Sequence edits in a minibinder against a YHS domain-containing protein

The target was a YHS domain-containing protein from Pseudomonadota.

Target sequence: MTLTRRRAIAIALASMTAGFPVLAEELISTDSSNLALSGYDPVAYFTQSKPVEGSPDINLEWQGANWQFASPEHRAMFADNPDKYAPRYGGFCAGGMSLGRKTVVDPEAWMIVDGKLFMGGSHGAIAYMEKDTDEKIAKADKNWETLGVTN

Starting minibinder: MREIFERIYRLVREALRRFLREIRDLPRDVREELRRVYRELREAIDRGDDEIAKERAEFLFIALDTRARFYPPREREESRRDLREVERLLDRL

Here is the predicted structure of the unmutated complex.
């Protein structure tokens, strides 16, 4: 049984006072241990312009997933504004999302466009996104309206 | 345009055959989806539906390229070479 099911149940219970139930679908791409972005620090892409592994000792739970950071300062920055630093589409591949699919990511494959972090499943997927970028982001945003809430 | 799609199809066919041979622990539903999209690519090319053919080829490129790093070293180099050519051909569309 995957951690996705346990997280879905926990999210559903937390929202019982708001009504029943959207099956809490995986909003964040995680590994089997509920770790977002393979433990990479999402803030470091913005502050250091490179992928940086976080530490298990410097972490934060957000939207049902565990996020790790390279410093307490980065954790504080994320906590203050998670929507700024979290990768778009829950950290699923932006190229796949533009094509209507949830696809796993490589933390080394990333881009920042208009102050937002996008992940790719490979450098080839990022290269795909770098062509006709605005159109593909618009498609990914549209597809996420469906895939990000219903799965 | 059809000639470019036929070249893409042949490269994707070889890349997909290699992928399915080398990646043994792929979940069945993912394996079936890859085969379904591969078939849909052929069908779209045959009926001249360039928009669908391009979308299906792009999906297969991303799916295969995303997992290329998990091949044994020899097969990894072959796969990356073929997928770079697929990417180049897609850019001409």
């Amino acid at each position: 049984m995957t951690l996705t099911r346990r997280r879905a149940i926990a999210i559903a219970l937390a929202s019982m006072t708001a009504g029943f139930p959207v099956l809490a679908e995986e909003l964040i791409s995680t590994d089997s241990s509920n770790l977002a972005l393979s433990g990479y620090d999402p803030v470091a892409y913005f502050t250091q312009s490179k992928p940086v592994e976080g530490s298990p000792d410097i972490n934060l739970e957000w939207q049902g997933a565990n996020w790790q950071f390279a410093s307490p300062e980065h954790r504080a920055m994320f906590a203050d504004n998670p929507d700024k630093y979290a990768p778009r589409y829950g950290g699923f591949c932006a190229g796949g999302m533009s094509l209507g699919r949830k696809t796993v990511v490589d933390p080394e494959a990333w881009m920042i466009v208009d102050g937002k972090l996008f992940m790719g499943g490979s450098h080839g997927a990022i290269a795909y996104m770098e062509k006709d970028t605005d159109e593909k982001i618009a498609k990914a945003d549209k597809n996420w309206e469906t895939l990000g809430v219903t799965n | 345009m059809r000639e470019i799609f036929e070249r893409i199809y042949r490269l994707v066919r070889e890349a997909l055959r290699r992928f399915l041979r080398e990646i043994r622990d792929l979940p069945r539903d993912v394996r079936e989806e890859l085969r379904r999209v591969y078939r849909e690519l052929r069908e779209a090319i045959d009926r001249g539906d360039d928009e669908i053919a391009k979308e299906r080829a792009e999906f297969l490129f991303i799916a295969l390229d995303t997992r290329a790093r998990f091949y044994p070293p020899r097969e990894r180099e072959e796969s990356r070479r073929d997928l770079r050519e697929v990417e180049r051909l897609l850019d001409r569309l």

The effect of each edit was inferred from predictions, so structures and outcomes alike were computed rather than measured.

1. The E58I/R67I mutant was expected to bind more weakly than the starting design, which remained the incumbent, the best design so far. Isoleucine replaced charged binder residues in helix 3 and the following loop. Neither design could be placed reliably on the target, so contacts offered no explanation.

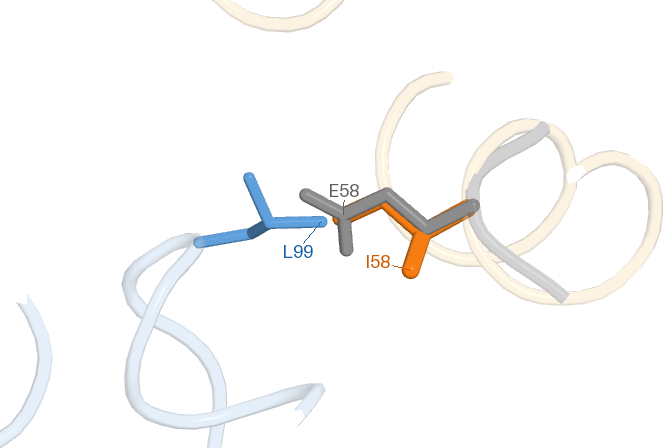
E58I near target Leu99, with the old binder laid onto the new pose (old side chain gray, new orange, target residues blue). Dashes in these pictures mark polar contacts in a single prediction; the text follows the consensus of the predictions, so the two can differ.

2. According to the model, I62V with R69K decreased binding. These conservative edits shortened a hydrophobic side chain in helix 3 and exchanged one basic loop residue for another. The binder's placement stayed uncertain, leaving the loss unexplained.

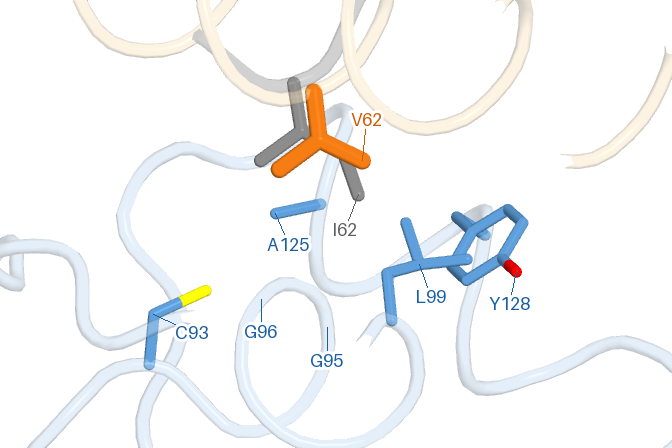
I62V with target Cys93, Gly95, Gly96, Leu99, Ala125 and Tyr128.

3. D65G was predicted to render the binder far more potent at binding, and was carried forward. A credible pose emerged, with Gly65 of helix 3 just grazing target Gly121 and Ser122. Removing a charged side chain probably allowed the helix to settle close against this target loop.

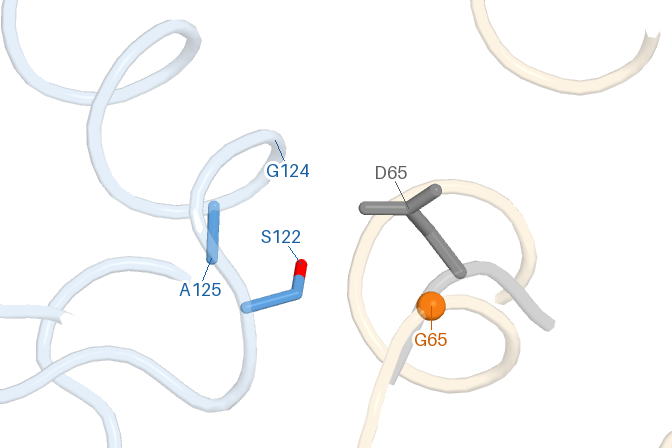
D65G with target Ser122, Gly124 and Ala125.

4. The E58A/E87D mutant was expected to bind much more weakly than the incumbent. Ala58 still rested against target Tyr128, and Asp87 in helix 4 kept the salt bridge to target Lys131. However, the pose moved: binder Asp91 gained packing against Lys131, while binder Thr66 lost its hydrogen bond to the target's Gly121 backbone and binder Arg69 left target Glu108. The shorter side chains may have held their partners at the loop's expense, though neither edit was isolated.

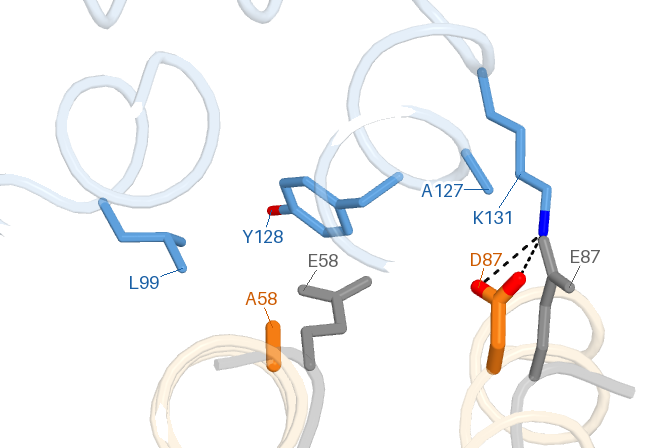
E58A and E87D with target Leu99, Ala127, Tyr128 and Lys131.

5. In the model, F61T sharply decreased binding. Phe61 in helix 3 had lain against target Gly124, whereas the mutant had no dependable pose. Glycine leaves the backbone exposed, and a broad ring probably covered that surface better than a small, polar threonine could.

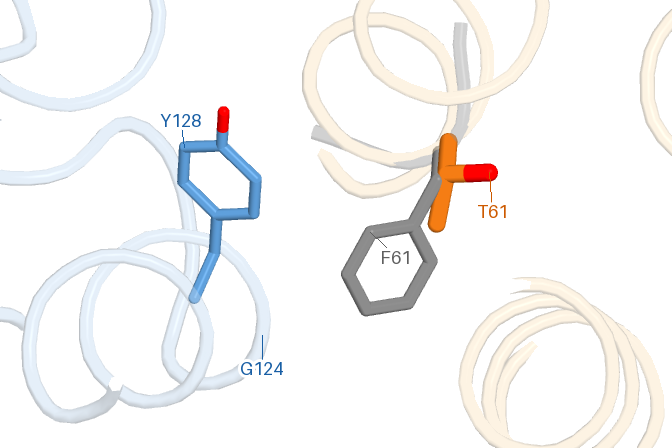
F61T with target Gly124 and Tyr128.

6. E33W with R69K was predicted to make a far less potent binder. Glu33 in helix 2 had formed a salt bridge with target Arg101, while binder Arg69 had paired with target Asp106 and lain against both it and Glu108. The mutant could not be positioned with confidence. Disturbing both charge pairs was a plausible cause.

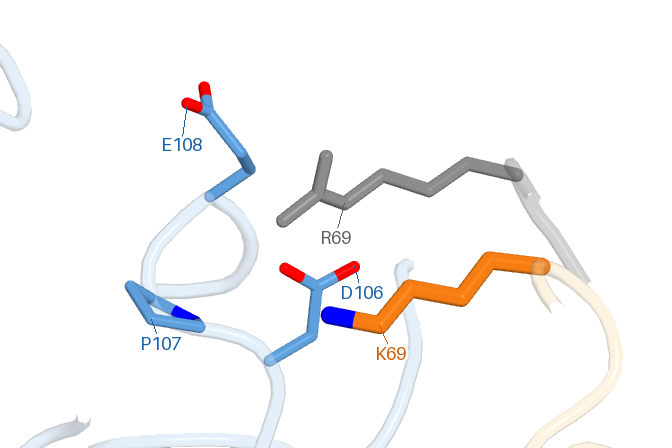
R69K with target Asp106, Pro107 and Glu108.

7. Weaker binding than the incumbent's was expected of the E32W/R69K mutant. Position 32 in helix 2 made no lasting target contact before or after. Lys69 preserved the salt bridge to target Asp106 but lost arginine's packing. As the pose shifted, binder Glu58 gained a hydrogen bond to target Tyr128, and binder Thr66 lost its bond to target Gly121. Arginine's flat guanidinium group may therefore have offered more than charge, although R69K was never tested alone.

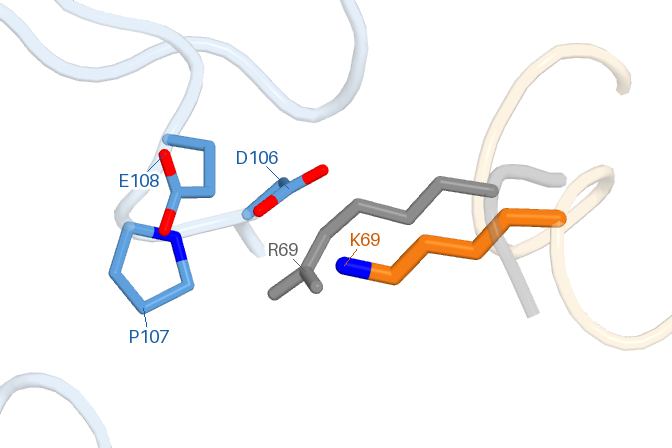
R69K beside target Asp106, Pro107 and Glu108.

8. According to the model, R56W greatly reduced binding. Arg56 in helix 3 had sat near target Arg101, an apparently unfavorable meeting of like charges, yet its replacement left no reliable pose. Nearby binder glutamates may have offset the repulsion, and tryptophan may have been too bulky.

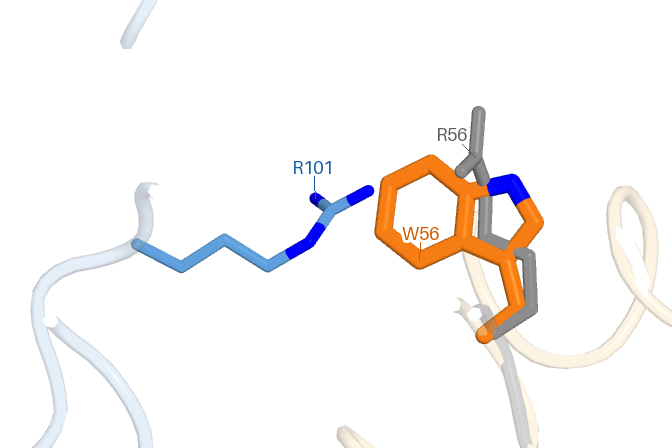
R56W near target Arg101, with the mutant laid onto the earlier design's pose.

9. E58P rendered the binder much less potent in the prediction. Glu58 had leaned on target Tyr128, but the mutant's placement was unresolved. Proline lacks the amide hydrogen that helical bonding requires, so it probably distorted helix 3.

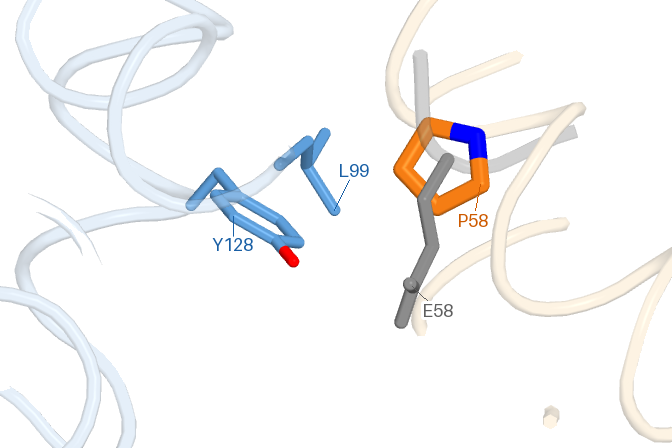
E58P with target Leu99 and Tyr128.

10. The T66N mutant was expected to bind far more tightly, and became the incumbent with D65G retained. In the binder loop, Asn66 kept the hydrogen bond to the target's Gly121 backbone but gave up threonine's packing against Val104 and Gly121. Binder Glu58 gained a hydrogen bond to target Tyr128, and the backbone of binder Ile62 gained one to target Ser122, although binder Arg69 lost its packing against target Asp106. Removing threonine's branch near the backbone may have let helix 3 seat better.

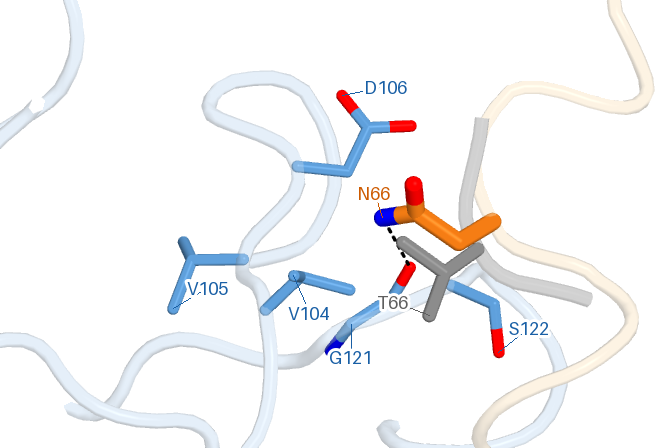
T66N with target Val104, Val105, Asp106, Gly121 and Ser122.

11. Modelled binding fell steeply with F59W. Phe59 in helix 3 had contacted target Arg101 and Thr103, whereas tryptophan met Leu99 and Arg101. Binder Asn66 and Arg69 gained some packing, but the salt bridge from binder Glu40 to Arg101 disappeared, as did the hydrogen bonds from binder Ile62 and Asn66 to target Ser122 and Gly121. The larger ring seemingly pushed these polar partners out of alignment.

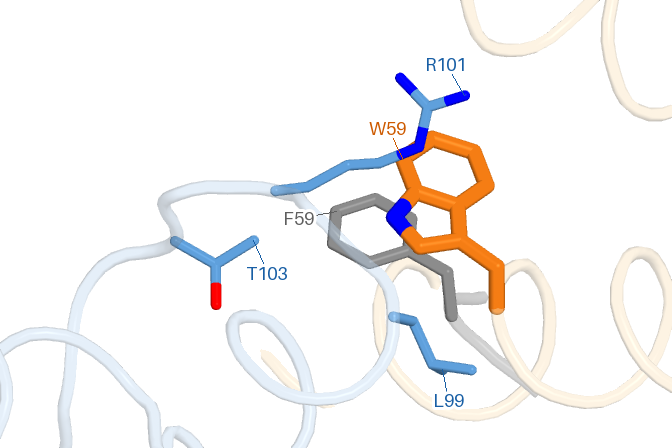
F59W with target Leu99, Arg101 and Thr103.

12. E58V with I62N was predicted to leave the binder far less potent. Glu58 had touched target Leu99 and Tyr128, hydrogen bonding to the latter, and Ile62 had nestled against target Gly95, Ala125 and Tyr128. No convincing pose remained. A polar amide in that largely nonpolar patch, the removal of glutamate's hydrogen bond, or both could have been responsible.

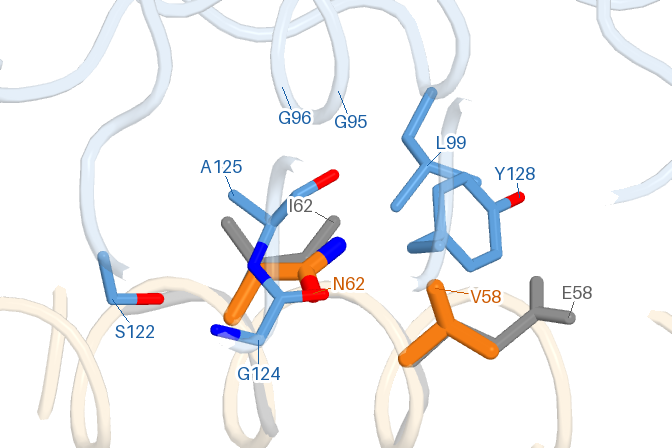
I62N and E58V laid onto the earlier design's pose, with target Gly95, Gly96, Leu99, Ser122, Gly124, Ala125 and Tyr128.

13. The N66Y mutant was expected to bind much more weakly than the incumbent. Tyrosine lay against target Val104 but forfeited the hydrogen bond to the target's Gly121 backbone. Both threonine and asparagine had made that bond, suggesting that a compact polar group suited this site better than a large ring.

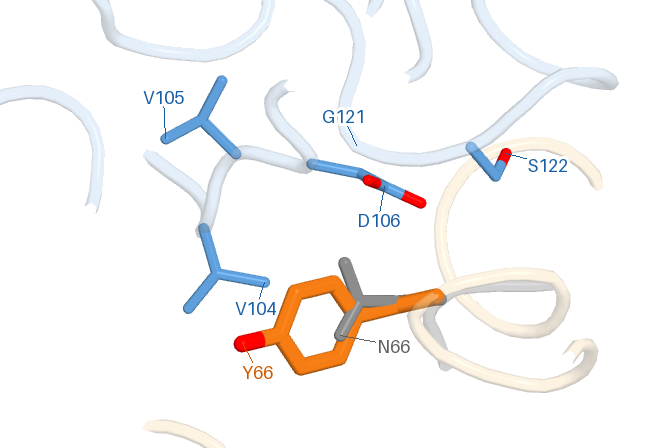
N66Y with target Val104, Val105, Asp106, Gly121 and Ser122.

14. According to the model, E87W with D91P increased binding, and both edits joined the incumbent. The two helix 4 acids had each formed a salt bridge with target Lys131. Trp87 instead spread across target Ala127, Tyr128 and Lys131, while Pro91 made no persistent contact. Burying this surface plausibly outweighed the lost charge pairs, although the edits' contributions were not separated.

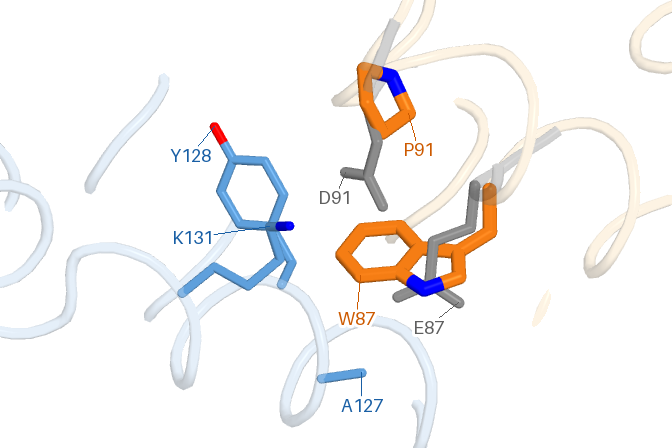
E87W and D91P with target Ala127, Tyr128 and Lys131.

15. The reversion G65D was predicted to render the binder far less potent. Where glycine had only brushed the target, aspartate pressed against target Ser122 and hydrogen bonded to it and to the Gly124 backbone. Binder Asn66 and Arg69 also gained packing. However, binder Phe59 left target Gly96, and hydrogen bonds were lost from binder Ile62 to target Ser122 and from Asn66 to the target's Val105 backbone. The new local bonds apparently came at the cost of the wider fit.

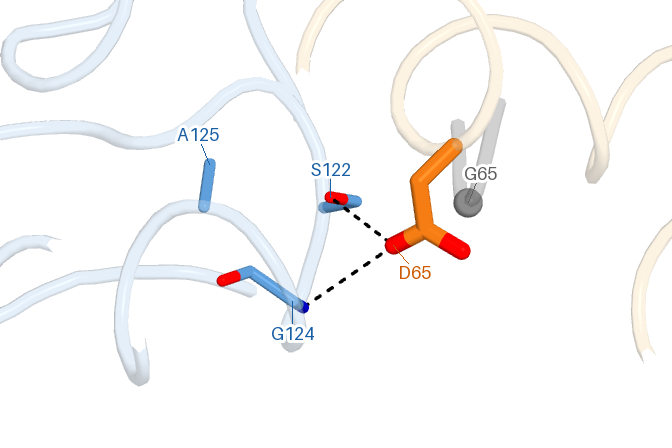
G65D with target Ser122, Gly124 and Ala125.

16. Much weaker binding was expected of the E55L/W87Q mutant. Glu55 in helix 3 had scarcely reached target Leu99, whereas Trp87 had covered target Ala127, Tyr128 and Lys131. The mutant lacked a trustworthy pose. Loss of the indole ring seemed the likelier cause, but an effect of Leu55 could not be excluded.

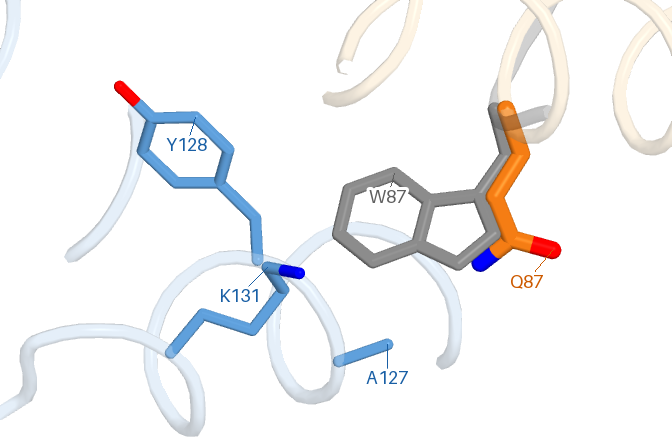
W87Q laid onto the earlier design's pose, with target Ala127, Tyr128 and Lys131.

The best design carried D65G, T66N, E87W and D91P. It had a confidently modelled interface and was predicted to bind far more tightly than the start.

Final sequence: MREIFERIYRLVREALRRFLREIRDLPRDVREELRRVYRELREAIDRGDDEIAKERAEFLFIALGNRARFYPPREREESRRDLREVWRLLPRL

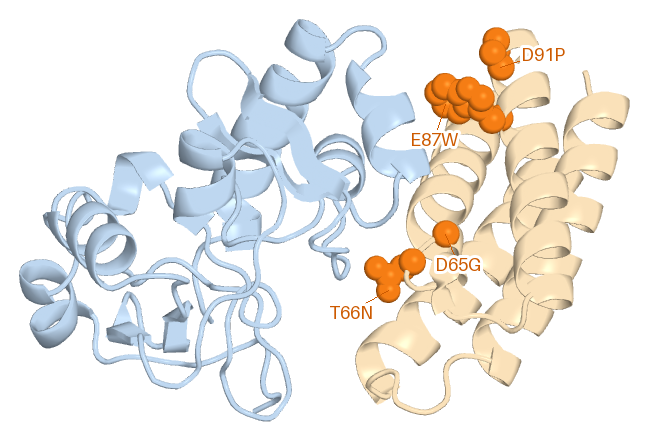
The final complex, with the target pale blue, the binder pale orange and side chains that differ from the start as orange spheres.

Overall, the predictions favored a binder that fitted closely against the target's glycine-rich surface. The clearest preferences were glycine at binder position 65 and a compact polar asparagine at 66, bonded to the backbone of target Val105 and Gly121. Hydrophobic contact came from binder Phe59, Phe61, Ile62 and Trp87. Around these, binder Glu33 and Glu40 paired with target Arg101, binder Arg56 lay alongside it, binder Glu58 bonded to target Tyr128, and binder Arg69 paired with target Asp106. Support for positions 33, 62, 69 and 87 came from double mutants, and Glu40 was never varied. The predictions disfavored aspartate at 65, tyrosine at 66, tryptophan at 56 or 59, threonine at 61 and proline at 58, and they did not reward new contacts that displaced the hydrogen bonds to the target's backbone.